Researcher: The target is a head-tail adaptor protein from bacteria, and the site is a patch of strands and neighbouring loops. Its sequence is: MYYLRPGNLYKDFVIEPLMAEKSTTGRAATKYDTESRQLLRGVLSDASPEVIERFSQNAHPVTHQIVQRGKPKAKDGDRLILENRAYYVEGVDPLGNLGLYTLYYVQQREDTHNGN

The starting antibody Fv, with heavy (HC) and light (LC) chains, is: VH: QVQLQQSGAELVRAGSSVKMSCKASGYTFTNDRMNWVKQRPGQGLEWIGYILPSYDLISYNEKFKGKTTLTVDRSSSTAYMQLRSLTSEDAAVYFCARMSSSYFSGFPEEKASWGQGTTLTVSS VL: DIQMTQTTSSLSASLGDRVTISCRASQDPMREVNWYQQKPDGTVKLLIYYADKLQSGVPSRFSGSGSGTDYSLTISNLEHEDIATYFCQQEDDESATFGGGTKLEIK

Structure prediction before any mutation:
Amino acid sequence: MYYLRPGNLYKDFVIEPLMAEKSTTGRAATKYDTESRQLLRGVLSDASPEVIERFSQNAHPVTHQIVQRGKPKAKDGDRLILENRAYYVEGVDPLGNLGLYTLYYVQQREDTHNGN
Amino acid sequence: QVQLQQSGAELVRAGSSVKMSCKASGYTFTNDRMNWVKQRPGQGLEWIGYILPSYDLISYNEKFKGKTTLTVDRSSSTAYMQLRSLTSEDAAVYFCARMSSSYFSGFPEEKASWGQGTTLTVSS
Amino acid sequence: DIQMTQTTSSLSASLGDRVTISCRASQDPMREVNWYQQKPDGTVKLLIYYADKLQSGVPSRFSGSGSGTDYSLTISNLEHEDIATYFCQQEDDESATFGGGTKLEIK
């Protein structure tokens, strides 16, 4: 499992789900649903070198990983807020579909958690 | 030092409501869940619910939905629990308990802190 | 919800004894199990978090262990101050469920 540093414990992230405006020709403006916030208990770690390389060609490079107990509570495009930091979900791995843990590949941005 | 100071004992008539408080100090109030716990005389601890003050995120024990309302006042670092439609079943000691959310590795800190309890007596 | 069961409600032991208090979860809590002490005056404090991590300021004669659905608290070299009721608790993102408690008495 990917939460292996001594002294690291679960932290309470706030999920703000991605809202998308419907569009037939392009991406909608990015908005996040502040009325449907949920708590996600997760362990934050730096992305491994292998993960950084895996996502290096993407438009949104990965900086961190978050391990959640259980089945996925967040999806691609959601953001996870911890204090004044935002972590944007770039990938979700349910770790073999055993329902034990979910791994999120995330990009940290220095965004305010109040806006888009 | 983390301190949770709860409001004083309450004697309240059956059928009415009561609101009790838990004033927090010694940590960043908005970052940690505040839990509420019920203990009837001679009984164990029963979890009521929590509130995360930063976003008013609440989770209730299903048994207490409809019975309880959890709120916070961030400016005074105070959590509140309201119980409605009181019956003799609600007579108990009620605790607030803070559960720590650690954002950084390697630093030991207090993981949970409890208030002293508020005794609720319900009269007919 | 995960249910936490402490089948022993009361336990008597002598000073200096080693006692073990057991707790079983209805589903695997993935080691997110805490132990609390409630003194006779009603005060509650955390002893153990994440199954086996000792809270700062708690004597090292307290220890926790377990995995899967079975967890335990061990008190070595029992002292008078250890007269209390001990609760296990499962904590996750949605709940914080307690076991029924085990009252420890010194004979």
């Amino acid at each position: 499992m990917y939460y292996l540093r001594p002294g690291n414990l679960y932290k309470d992230f706030v999920i703000e789900p991605l809202m998308a405006e419907k569009s037939t020709t392009g991406r909608a403006a990015t908005k996040y649903d502040t009325e449907s916030r949920q708590l996600l208990r997760g362990v934050l770690s730096d992305a491994s070198p292998e993960v950084i390389e895996r996502f290096s060609q993407n438009a949104h490079p990965v900086t961190h990983q978050i391990v959640q107990r259980g089945k996925p509570k967040a999806k691609d495009g959601d953001r996870l807020i911890l204090e004044n930091r935002a972590y944007y979900v770039e990938g979700v791995d349910p770790l073999g579909n055993l329902g034990l843990y979910t791994l999120y590949y995330v990009q940290q941005r220095e965004d305010t958690h109040n806006g888009n | 030092q983390v301190q949770l100071q709860q409001s004083g004992a309450e004697l309240v008539r059956a059928g009415s409501s009561v609101k009790m408080s838990c004033k927090a100090s010694g940590y960043t109030f908005t970052n940690d869940r505040m839990n509420w716990v019920k203990q009837r005389p001679g009984q164990g601890l029963e979890w009521i619910g929590y509130i995360l003050p930063s976003y008013d995120l609440i989770s209730y024990n299903e048994k207490f939905k409809g019975k309880t309302t959890l709120t916070v006042d961030r400016s005074s670092s105070t959590a509140y629990m309201q119980l409605r439609s009181l019956t003799s079943e609600d007579a108990a000691v009620y605790f607030c308990a803070r559960m720590s959310s650690s954002y950084f590795s390697g630093f030991p800190e207090e993981k949970a802190s409890w208030g002293q309890g508020t005794t609720l007596t319900v009269s007919s | 919800d995960i249910q936490m069961t402490q089948t022993t409600s009361s336990l008597s032991a002598s000073l200096g004894d080693r006692v073990t208090i057991s707790c079983r979860a209805s589903q695997d809590p993935m080691r997110e199990v805490n132990w609390y002490q409630q003194k006779p005056d009603g005060t509650v404090k955390l002893l153990i978090y994440y199954a086996d991590k000792l809270q700062s300021g708690v004597p090292s004669r307290f220890s926790g262990s377990g995995s899967g659905t079975d967890y335990s608290l061990t008190i070595s070299n029992l002292e008078h101050e250890d007269i209390a009721t001990y609760f296990c608790q499962q904590e996750d993102d949605e709940s914080a469920t307690f076991g029924g408690g085990t009252k420890l008495e010194i004979k």

How do they meet?

Modeller: All structures and outcomes here are computed from modelled interfaces, not measured. Numbering runs sequentially along each chain, and residues without HC or LC are the target's.

HC Tyr55 and HC Leu57 rest on Val14 and Arg37, and HC Arg33 forms a salt bridge with Asp12. LC Glu32 pairs with Arg41 and Arg69, LC Glu91 with Arg41, and LC Asp93 and LC Glu94 with Lys73. Each design is built on and compared with the reference, the best so far.

Researcher: What comes of HC leucine 57 to phenylalanine with LC aspartate 28 to glycine?

Modeller: It ranks far worse, with no reliable placement on the target. HC Leu57 fits against Val14, Arg37 and Leu39, whereas LC Asp28 only grazes Arg69. The ring may be too bulky, but either substitution could be responsible.

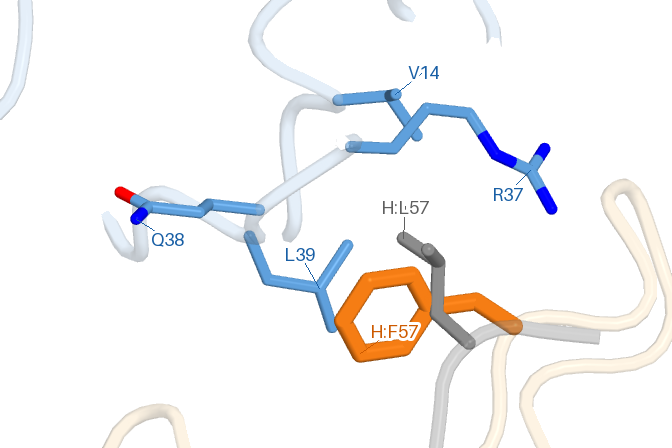
HC leucine 57 (gray) to phenylalanine (orange), with target Val14, Arg37 and Leu39 in blue. These views use one predicted model apiece and draw its polar contacts as dashes; only those that persist from model to model count as bonds in the text.

Researcher: And HC tyrosine 103 to lysine with LC aspartate 93 to leucine?

Modeller: The ranking is about level, so the reference stays. HC 103 trades packing on Lys11 and Leu82 for a backbone hydrogen bond to Lys11. LC 93 loses its Lys73 salt bridge but lies against Arg41, and LC Tyr49 reaches Asn8. These changes may cancel out.

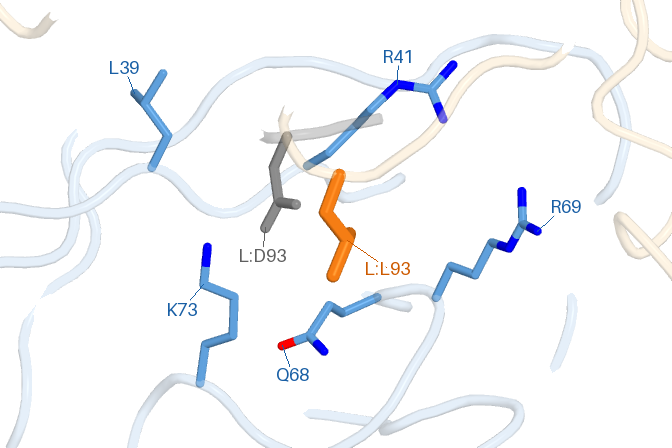
LC aspartate 93 to leucine, near target Arg41 and Lys73.

Researcher: What about HC serine 102 to proline with LC methionine 30 to aspartate?

Modeller: That ranks better and becomes the reference. HC Ser102 only brushes the target, while proline sits against Leu9, Tyr10 and Lys11. Nearby, HC Ser101 gains contact with Asp12, and HC Phe104 with Leu44 and Glu83, perhaps because proline stiffens the loop. LC Met30 leans on Arg69, Leu100 and Tyr101; aspartate keeps Tyr101, hydrogen-bonds to Tyr10 and pairs with Arg5. An acid plausibly suits these basic surroundings, though the two contributions cannot be separated.

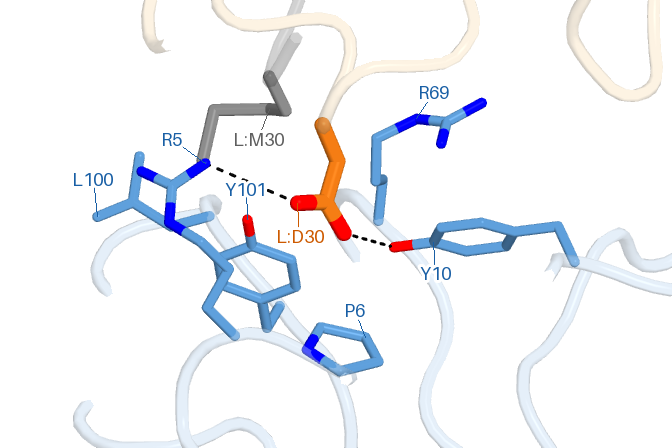
LC methionine 30 to aspartate, among target Arg5, Tyr10, Arg69 and Tyr101.

Researcher: How does HC proline 102 to valine fare with LC glutamate 32 to leucine?

Modeller: Far worse, and no dependable complex emerges. Valine lacks the ring constraining the backbone beside Leu9 and Tyr10, and leucine cannot form salt bridges with Arg41 and Arg69. Either loss might matter.

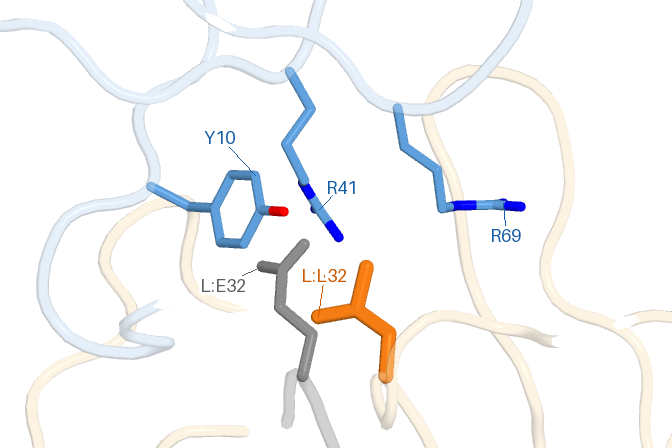
LC glutamate 32 to leucine, beside target Tyr10, Arg41 and Arg69.

Researcher: And HC leucine 57 to isoleucine with HC tyrosine 103 to asparagine?

Modeller: This design ranks better, and both substitutions carry forward. Isoleucine touches the same residues as leucine: Val14, Arg37, Gln38 and Leu39. Asparagine settles against Glu83, which tyrosine hardly reaches, while HC Pro102 loses Lys11. The smaller residue at HC 103 may fit more easily, but the contacts explain little.

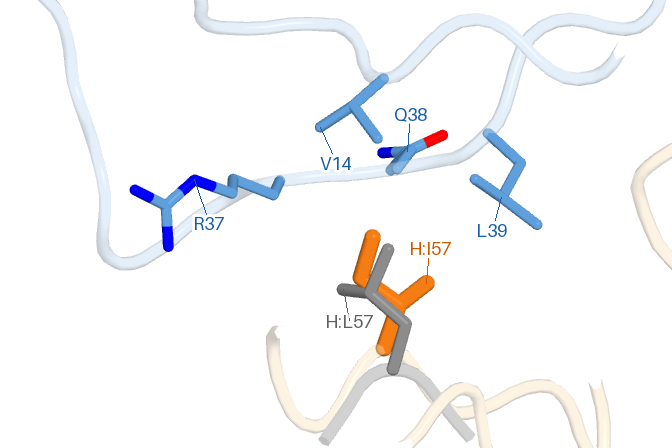
HC leucine 57 to isoleucine, by target Val14, Arg37, Gln38 and Leu39.

Researcher: What of HC arginine 33 to glutamine with HC tyrosine 55 to arginine?

Modeller: The pair ranks far worse and leaves the binder's position uncertain. Glutamine cannot keep the Asp12 salt bridge, and arginine replaces a ring lying on Val14 and Arg37 with a charge that Arg37 could repel.

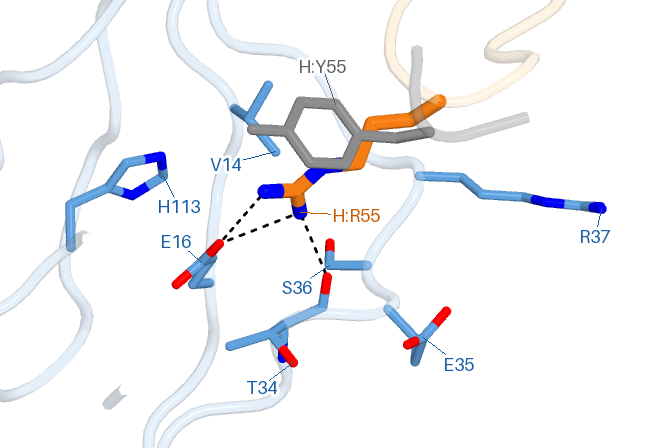
HC tyrosine 55 to arginine, near target Val14, Glu16 and Arg37.

Researcher: HC threonine 30 to serine with LC aspartate 93 to proline?

Modeller: It ranks worse. HC 30 makes no lasting contact either way, so suspicion falls on LC 93. Aspartate there touches Leu39, Leu40 and Arg41 and pairs with Lys73; proline retains only Arg41. The salt bridge from LC Glu91 to Arg41 also disappears.

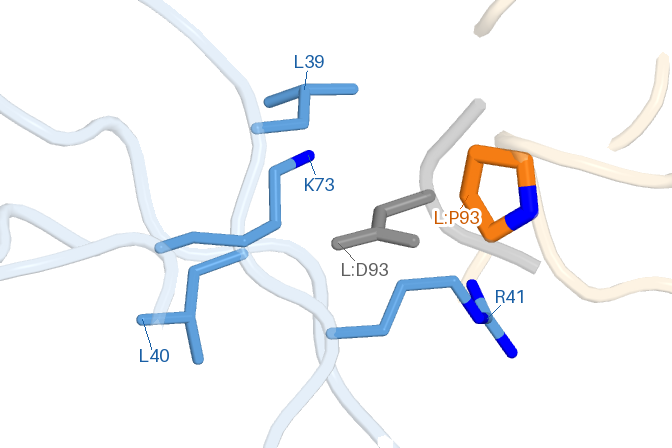
LC aspartate 93 to proline, beside target Leu39, Arg41 and Lys73.

Researcher: What happens with LC glutamate 32 to leucine and LC glutamate 91 to aspartate?

Modeller: That ranks worse than the reference. Leucine keeps Tyr10 but loses both arginines, while the shorter acid still pairs with Arg41. The binder shifts, and HC Ser101 loses its hydrogen bonds to Asp12 and Arg41, so the cost may be spread across both chains.

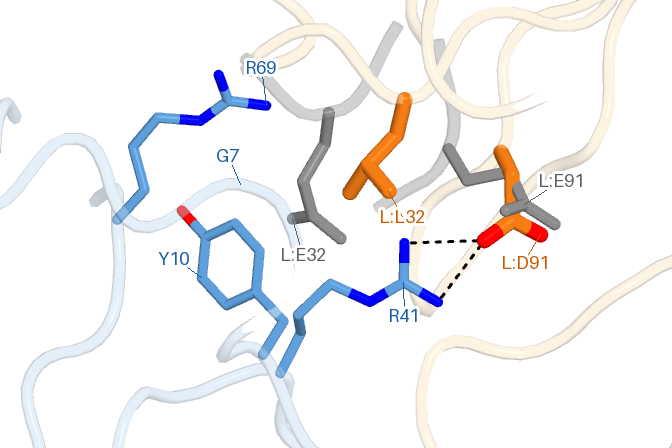
LC glutamate 32 to leucine and LC glutamate 91 to aspartate, near target Tyr10, Arg41 and Arg69.

Researcher: And HC aspartate 32 to histidine with LC glutamate 32 to leucine?

Modeller: This one ranks far worse. Again leucine holds only Tyr10, the binder moves and HC Ser101 loses its hydrogen bonds. Neither residue at HC 32 touches the target steadily, so the contacts leave the larger drop unexplained.

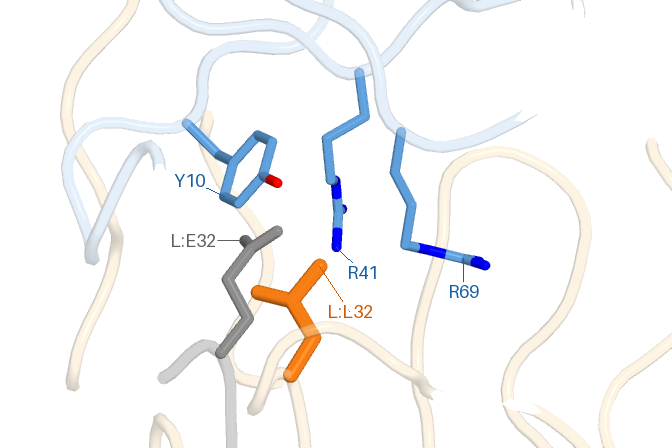
LC glutamate 32 to leucine, with target Tyr10, Arg41 and Arg69.

Researcher: How about HC arginine 33 to lysine with LC glutamate 32 to leucine?

Modeller: It ranks about the same and is not kept. Lysine touches Leu39 instead of pairing with Asp12, and leucine again gives up both arginines. New contacts from HC Pro102 to Lys11 and Asp12 may compensate. Those salt bridges appear dispensable in this combination.

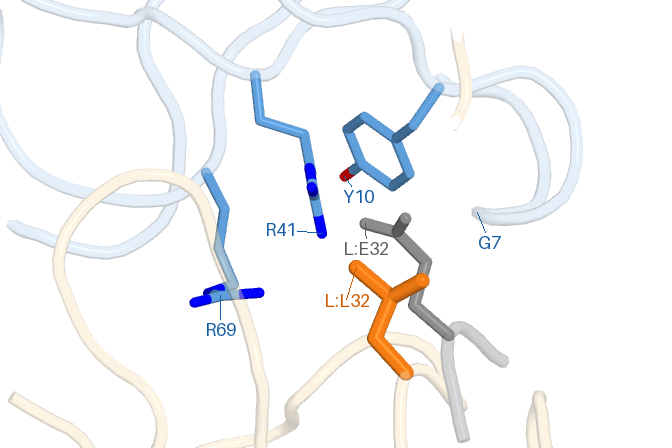
LC glutamate 32 to leucine, near target Gly7, Tyr10, Arg41 and Arg69.

Researcher: LC glutamate 91 to aspartate with LC aspartate 93 to proline?

Modeller: Together they rank worse. LC 91 keeps its Arg41 salt bridge, but proline loses Lys73 and Leu40, and both HC Arg33 and HC Ser101 lose their bonds to Asp12. Both designs with this proline fall back, suggesting that it suits the loop poorly.

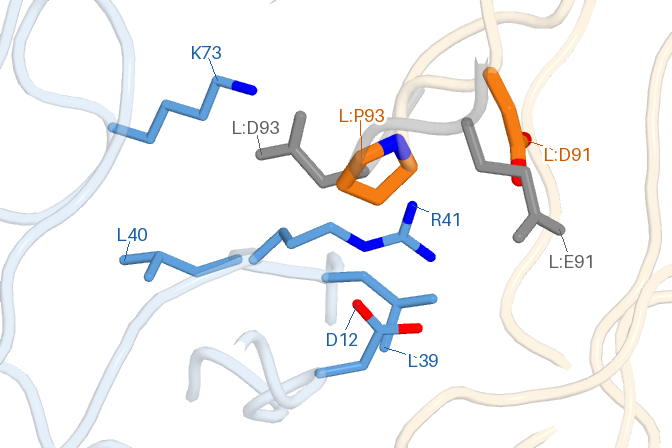
LC glutamate 91 to aspartate and LC aspartate 93 to proline, by target Leu39, Arg41 and Lys73.

Researcher: What about HC tyrosine 55 to phenylalanine with HC isoleucine 57 to asparagine?

Modeller: The design ranks far worse, without a trustworthy pose. Both original residues cover Val14 and Arg37. Phenylalanine preserves the ring, so polar asparagine on a largely nonpolar patch is the likelier cause, though the missing hydroxyl could contribute.

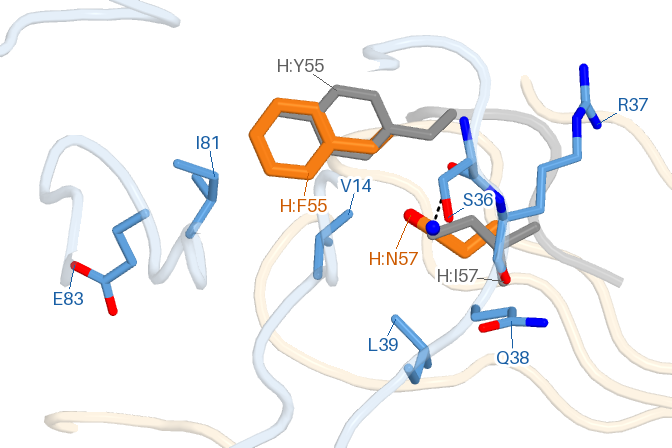
HC tyrosine 55 to phenylalanine and HC isoleucine 57 to asparagine, near target Val14, Arg37 and Leu39.

Researcher: And LC proline 29 to alanine with LC glutamate 32 to methionine?

Modeller: The ranking hardly moves, and the reference stands. Alanine loses the backbone hydrogen bond to Arg69, and methionine lies along Arg69 without either salt bridge. HC Pro102 again picks up Lys11 and Asp12, but it also does so in a design that ranks worse, so that cannot be the whole explanation.

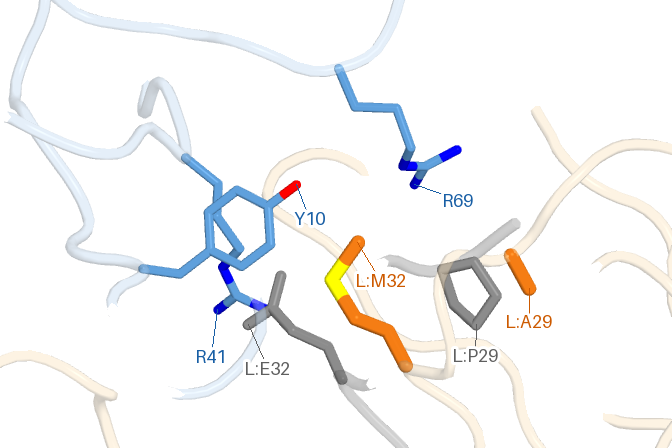
LC proline 29 to alanine and LC glutamate 32 to methionine, beside target Tyr10, Arg41 and Arg69.

Researcher: How does HC serine 101 to tyrosine do with LC aspartate 93 to threonine?

Modeller: It ranks worse. Tyrosine touches Asp12 and Arg41 without serine's hydrogen bonds, and threonine touches Lys73 without a charge to pair with it. LC Asp30 also loses the salt bridge it makes with Arg69 in this reference. Simple contact seems a poor replacement for polar pairing here.

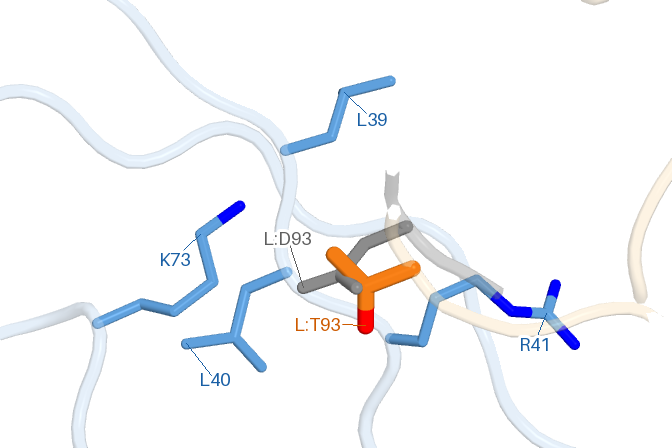
LC aspartate 93 to threonine, by target Leu39 and Lys73.

Researcher: HC tyrosine 55 to lysine with HC phenylalanine 104 to aspartate?

Modeller: That ranks far worse, despite new salt bridges from lysine to Glu16 and aspartate to Arg85. HC Phe104 nestles among Lys11, Leu44, Leu82, Glu83, Arg85 and Tyr87, and HC Tyr55 covers Val14 and Arg37. Charges are costly to pull out of water, and the new pairs probably cannot repay the lost aromatic packing.

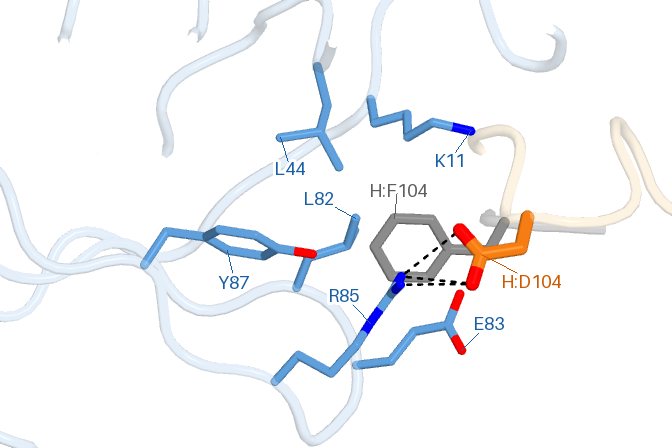
HC phenylalanine 104 to aspartate, among target Leu44, Leu82, Arg85 and Tyr87.

Researcher: And HC leucine 52 to arginine with LC aspartate 92 to glutamine?

Modeller: The result ranks far worse. Arginine keeps leucine's contact with Leu39, and glutamine engages Arg41 and Arg69, which aspartate only skims. However, the binder shifts, breaking hydrogen bonds from LC Pro29 to Arg69 and LC Asp30 to target Tyr101. That disturbance may outweigh the local gains.

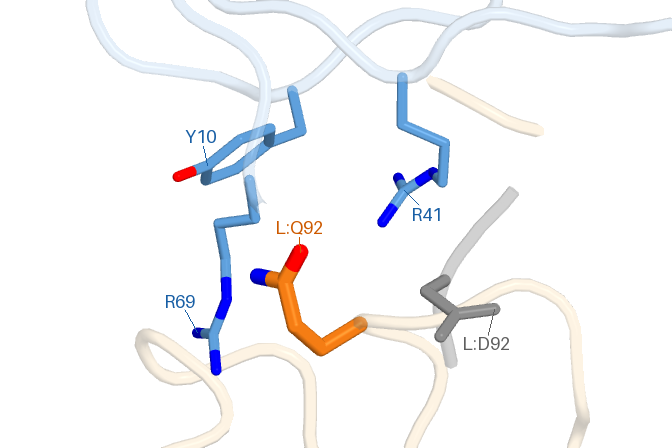
LC aspartate 92 to glutamine, near target Tyr10, Arg41 and Arg69.

Researcher: Which design is best overall?

Modeller: The one combining HC Ile57, HC Pro102, HC Asn103 and LC Asp30. It ranks far better than the start, with moderate confidence in its predicted interface. Its sequence is: VH: QVQLQQSGAELVRAGSSVKMSCKASGYTFTNDRMNWVKQRPGQGLEWIGYILPSYDIISYNEKFKGKTTLTVDRSSSTAYMQLRSLTSEDAAVYFCARMSSPNFSGFPEEKASWGQGTTLTVSS VL: DIQMTQTTSSLSASLGDRVTISCRASQDPDREVNWYQQKPDGTVKLLIYYADKLQSGVPSRFSGSGSGTDYSLTISNLEHEDIATYFCQQEDDESATFGGGTKLEIK

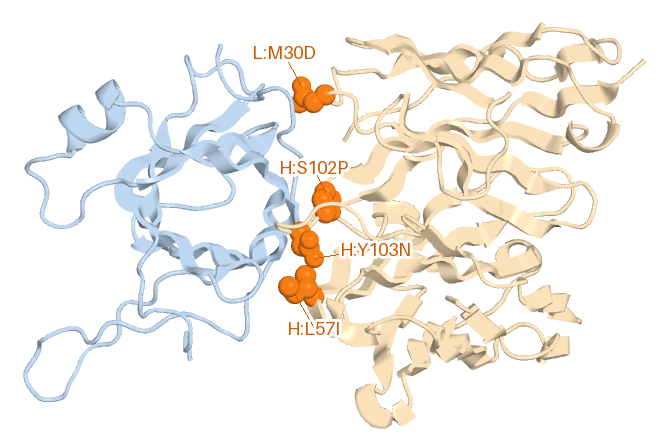
The final complex, with the target pale blue, the binder pale orange and side chains differing from the start as orange spheres.

Researcher: So what does this target want from a binder?

Modeller: Substitutions come in pairs, so single-position preferences are inferences. The predictions favor aliphatic side chains at HC 52 and HC 57 over Leu39, tyrosine at HC 55 on Val14 and Arg37, and an aromatic at HC 104 against Leu44, Leu82 and Tyr87. They also favor a small hydrogen-bonding residue at HC 101 for Asp12 and Arg41, proline at HC 102 on Leu9 and Tyr10, and asparagine at HC 103 beside Glu83.

Acids are favored at LC 30, LC 91 and LC 93, facing Arg69, Arg41 and Lys73, although leucine at LC 93 is tolerated in one pairing. Glutamate is the safer choice at LC 32, where nonpolar replacements at best break even, and so is a basic residue at HC 33. The predictions argue against proline at LC 93, phenylalanine or asparagine at HC 57, and charges at HC 52, HC 55 or HC 104, even when they offer a new salt bridge.